Fitting a nanobody to a C40 family peptidase

The site on this C40 family peptidase is largely polar, with acidic and basic side chains close together on a stretch of helix and loop. Water already serves such groups well, so a binder must replace the hydrogen bonds it displaces and place its own charges with care. Here a nanobody is changed in steps, each made on the best design so far, called the parent. All structures and effects on binding come from a prediction model, not from laboratory tests.

Target sequence: MVTRQQLVDEARTWLDVPWRHLGRNRAGIDCVGLGVEVLKSLDLPWHDVPSYSSTPHAGLIAHIKQVCDPIKITDIQPGDVLVFRTAHYPFHVGMVSEKYGKLHVIHATAARRKVVEEPFAHELVGNVTHAFRIRGIE

Starting nanobody: EVQLVESGGGLVQAGGSLRLSCAASGSILSENDNRWYRQAPGKQRELVASINPVGTTYYVDSVKGRFTISRDNAENTLYLQMNSLKPEDTAVYYCWDHDSGGKNTRYWGQGTQVTVSS

Numbering runs sequentially along each chain, without an antibody scheme. At the start, the binder's CDR1 pairs with the charges of target E10 and R26, its CDR2 lies along the stretch from D9 to D16 and reaches R26, and its CDR3 meets N25 and R26.

The first step is G101->H in the binder's CDR3, where glycine only grazes target N25. Predicted binding improves. The histidine rests against N25, probably supplying contact surface that glycine, with no side chain, cannot offer. This variant becomes the parent.

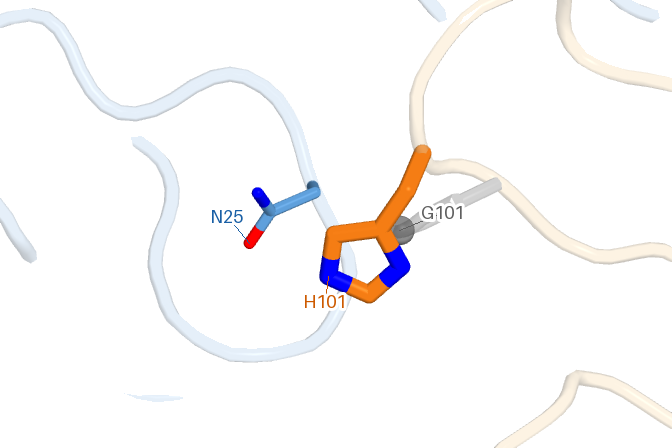
Binder swap G101->H beside target N25, with the old binder laid onto the new pose, the old residue gray, the new one orange and the target blue. These views use one predicted model apiece and draw its polar contacts as dashes; the description keeps to bonds found in a majority of the models.

Next comes Y58->N in CDR2. The binder's tyrosine lies against target D9 and R12 and hydrogen bonds to both. Following this swap, modelled binding is reduced. Asparagine keeps contact with R12 but makes neither hydrogen bond, and binder S50 loses touch with target T13. The shorter side chain seems unable to span the same turn of helix, so Y58 stays.

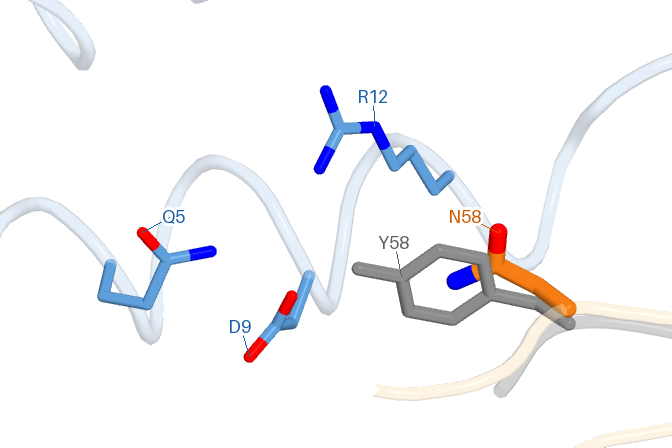
Binder swap Y58->N with target Q5, D9 and R12.

T56->M and Y58->Q then come together. Binder T56 sits against target L15 and D16 and hydrogen bonds to D16, while Y58 holds target D9 and R12. Computed affinity falls far below the parent's. The model finds no reliable placement for the variant, so there are no new contacts to read. Losing two hydroxyl groups may be the cause, but neither swap can be blamed alone, and both are dropped.

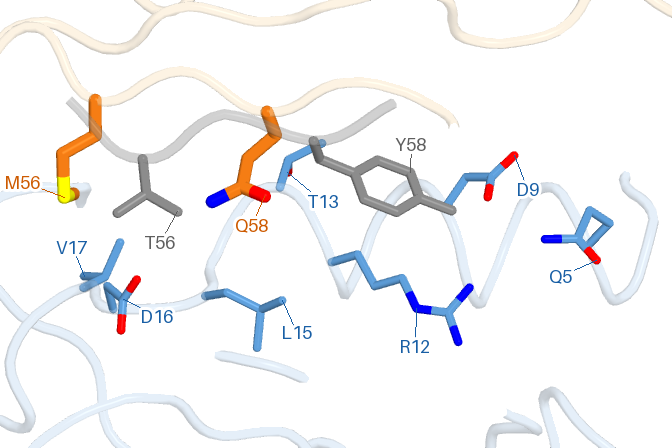
Binder swaps T56->M and Y58->Q with target residues including D9, R12, L15 and D16.

V54->K replaces a CDR2 valine that leans on target D16. One would expect this variant to bind much more weakly than the parent. Lysine beside aspartate looks like a salt bridge in the making, yet no dependable complex emerges. The position may suit a compact side chain better than a long, charged one, and valine remains.

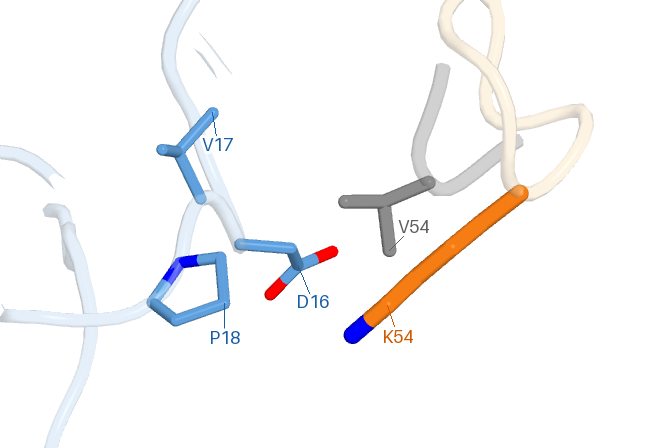
Binder swap V54->K with target D16, V17 and P18.

In CDR1, R35->M changes an arginine that forms a salt bridge with target E10, touches and hydrogen bonds to target T13, and lies near the like charge of target R26. Predicted binding worsens sharply, and the nanobody's position becomes uncertain. Any relief from repulsion is apparently outweighed by the loss of polar bonds that methionine cannot replace. The parent keeps R35.

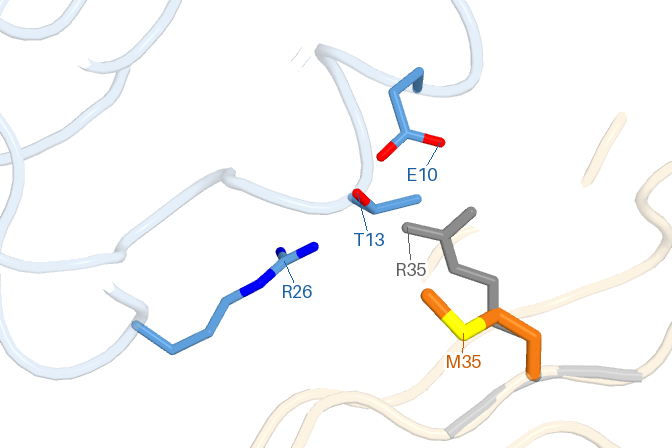
Binder swap R35->M, laid onto the parent's pose, with target E10, T13 and R26.

S50->P alters a CDR2 serine that rests on target T13. After the swap, computed binding is greatly reduced. Proline still touches T13, but binder S100 loses its hydrogen bond to the backbone of target R26. Proline restricts the main chain and lacks an amide hydrogen, so it may distort the binder beyond its own position. The swap is discarded.

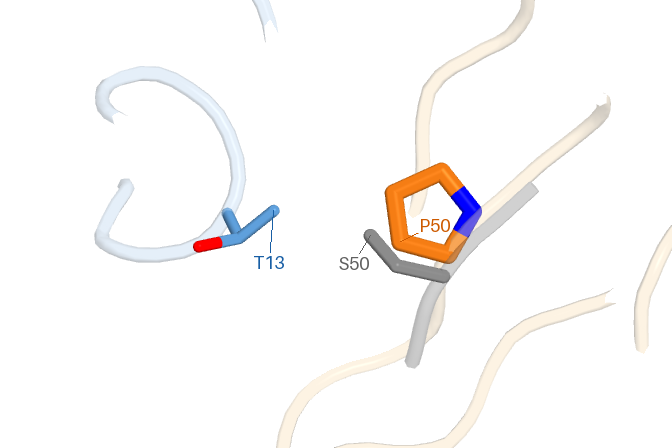
Binder swap S50->P with target T13.

The next step pairs T56->N with H101->K. In the parent, binder T56 engages target L15 and D16, and binder H101 lies on target N25. Modelled affinity drops steeply, with no trustworthy pose to inspect. Asparagine may fit poorly where threonine sat, or lysine may bring unwelcome charge near target R26. The step cannot separate these possibilities, and neither swap is kept.

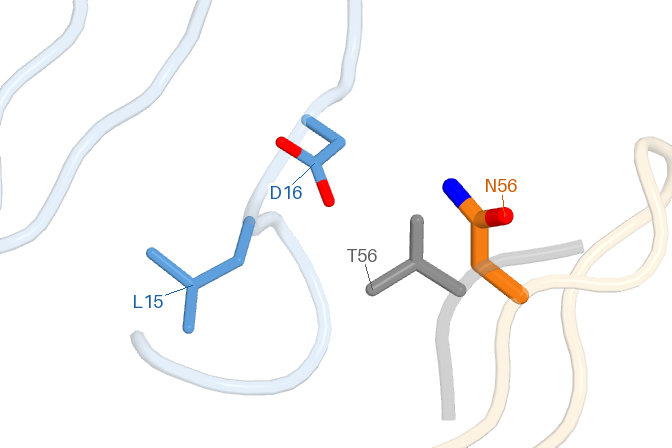
Binder swap T56->N with target L15 and D16.

Y58->R returns to the binder tyrosine that bonds to target D9 and R12. This variant is expected to bind far less tightly than the parent, and the model cannot settle where it sits. Arginine could in principle pair with D9, but it would also face the positive R12. Taken with the asparagine result, this suggests that tyrosine's combination of reach, a flat ring and a neutral hydroxyl suits the spot, and it stays.

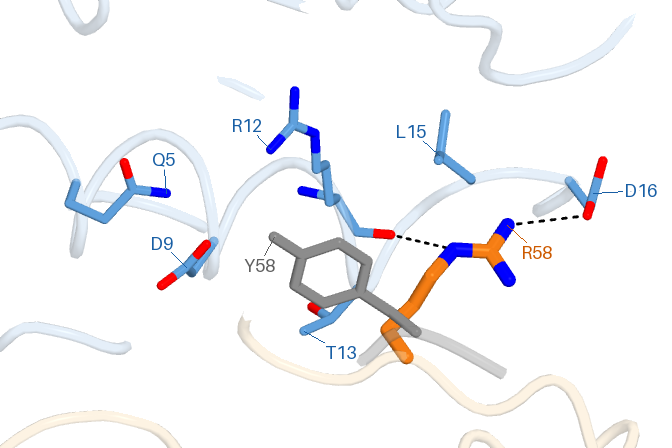
Binder swap Y58->R with target residues including D9, R12 and T13.

S100->T adds a methyl group to a CDR3 serine that contacts target N25 and hydrogen bonds to the backbone of target R26. Binding worsens in the prediction. Threonine only brushes those two residues, and the hydrogen bond is gone. The branch probably keeps the hydroxyl from approaching as before, a reminder that a conservative swap can still upset geometry. Serine is retained.

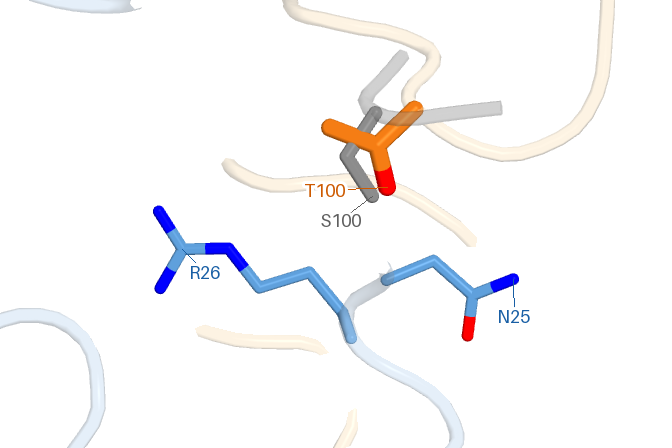
Binder swap S100->T with target N25 and R26.

P53->S replaces a CDR2 proline that lies against target R26. Following this swap, predicted binding is enhanced. Serine makes a hydrogen bond to the backbone of R26, which plausibly counts for more than the proline's simple contact, though a less constrained loop may also help. The new parent carries S53 and H101.

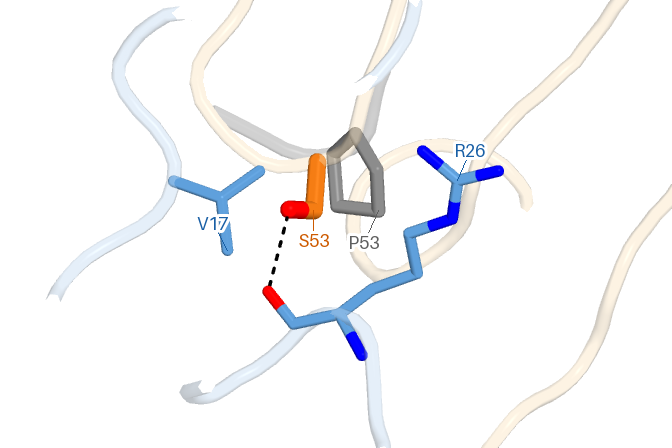
Binder swap P53->S with target V17 and R26.

T56->I is now combined with Y58->N. The binder's threonine still meets target L15 and D16, and its tyrosine target D9 and R12. Computed affinity decreases greatly relative to the parent, and no convincing arrangement is found. Y58->N was unfavorable alone in an earlier parent, and isoleucine cannot hydrogen bond to D16, so the losses may compound. The pair is set aside.

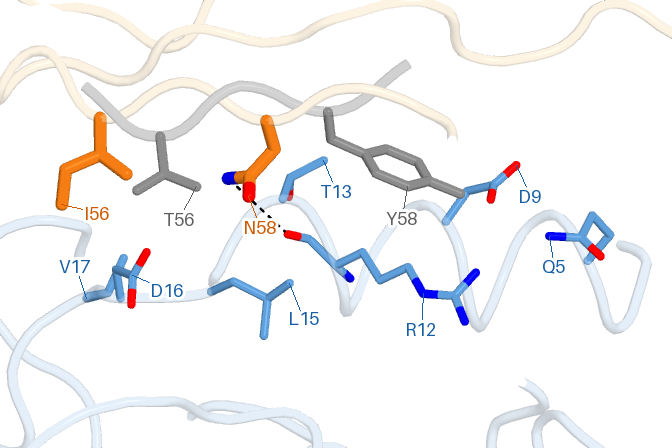
Binder swaps T56->I and Y58->N with target residues including D9, R12, L15 and D16.

V54->P revisits the binder valine resting on target D16. One would expect much weaker binding than the parent's. Proline touches both D16 and V17 of the target, and binder R35 no longer sits close to target R26, but binder S100 loses its bond to the R26 backbone. A stiffened CDR2 may seat the nanobody differently, so added local contact need not mean a better interface. Valine stays.

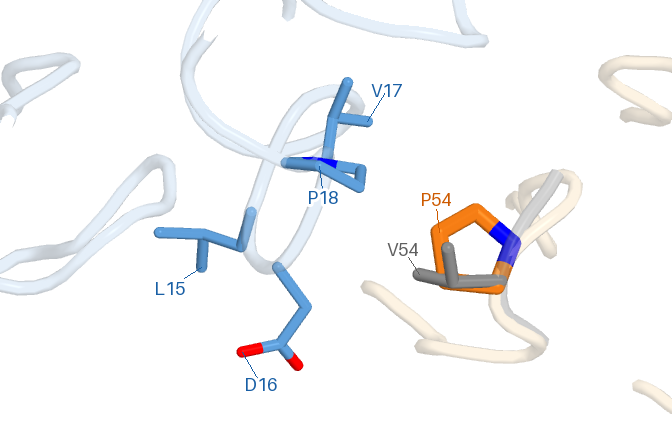
Binder swap V54->P with target L15, D16, V17 and P18.

D33->T in CDR1 and S53->A in CDR2 both concern target R26. Binder D33 lies against it and forms a salt bridge, while binder S53 bonds to its backbone. Modelled binding worsens severely, leaving the pose unresolved. Threonine has no charge and alanine no hydroxyl, so two holds on R26 are presumably released at once, in unknown shares. The parent stands.

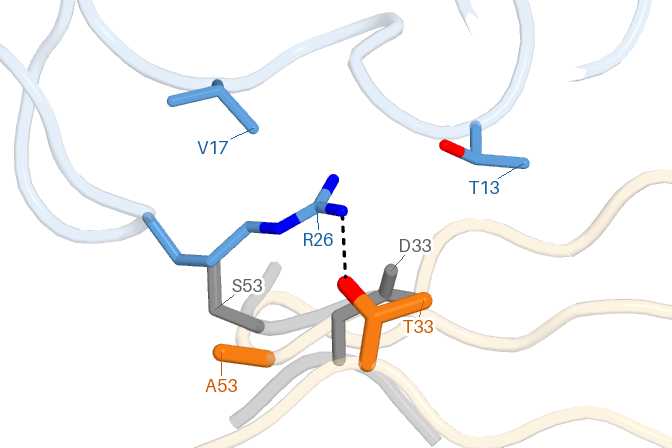
Binder swaps D33->T and S53->A with target T13, V17 and R26.

H101->L and R106->K are made together in CDR3. In the current parent, binder H101 only skims target A27, and binder R106 hydrogen bonds to target S41. Following these swaps, computed binding is enhanced. Leucine settles against target N25 and A27, while lysine keeps just a faint contact with S41. The leucine's snugger fit is a plausible explanation, but neither swap is tested alone. Both pass into the parent.

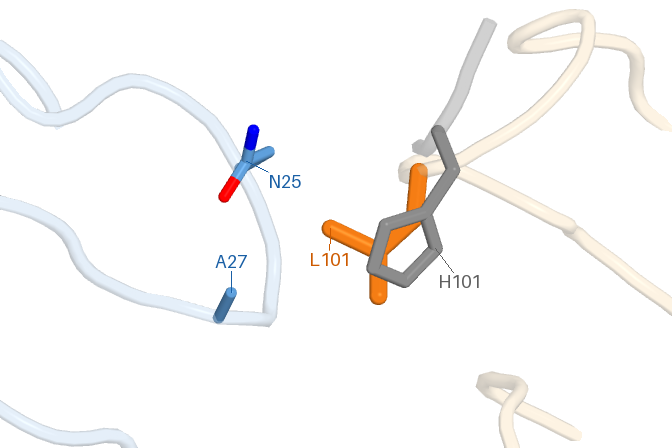
Binder swap H101->L with target N25 and A27.

N52->G removes a CDR2 side chain that hydrogen bonds to the backbone of target T13 and L15. Predicted affinity ends up far below the parent's. Glycine makes no stable contact, and the nanobody shifts. Binder V54, Y58 and H98 gain contacts with target R26, T13 and S41 respectively, but binder R35 lets go of T13 and binder S53 loses its bond to R26. The asparagine appears to hold the interface in register, and it is kept.

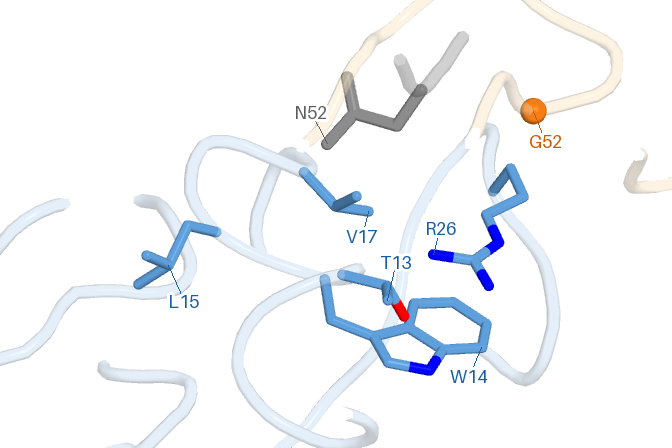
Binder swap N52->G with target residues including T13, L15 and R26.

The best design overall differs from the start by P53->S, G101->L and R106->K. It is predicted to bind far better than the starting nanobody, and its interface is modelled with confidence.

Final nanobody: EVQLVESGGGLVQAGGSLRLSCAASGSILSENDNRWYRQAPGKQRELVASINSVGTTYYVDSVKGRFTISRDNAENTLYLQMNSLKPEDTAVYYCWDHDSLGKNTKYWGQGTQVTVSS

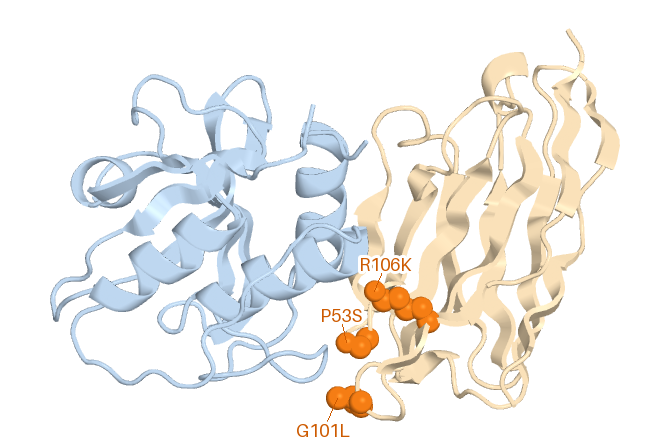
The whole final complex, with the target pale blue, the binder pale orange and the side chains that differ from the start as orange spheres.

For this target, the predictions favor a binder that answers both kinds of charge and bonds to exposed backbone. Binder D33 supplies an acid for target R26, and binder R35 a base for target E10. The binder's N52 amide meets the backbone of target T13 and L15, while small serines at binder positions 53 and 100 reach the backbone of target R26. Along CDR2, compact V54 and hydroxyl-bearing T56 suit target D16, and Y58 spans target D9 and R12. At binder position 101, the favored designs carry a side chain that can lie against the target's N25 to A27 loop, with leucine, alongside K106, in the best of them. The predictions argue against proline at binder positions 50 and 54, positive charge at 54 and 58, branching at 100, and swaps that strip the central salt bridges and hydrogen bonds.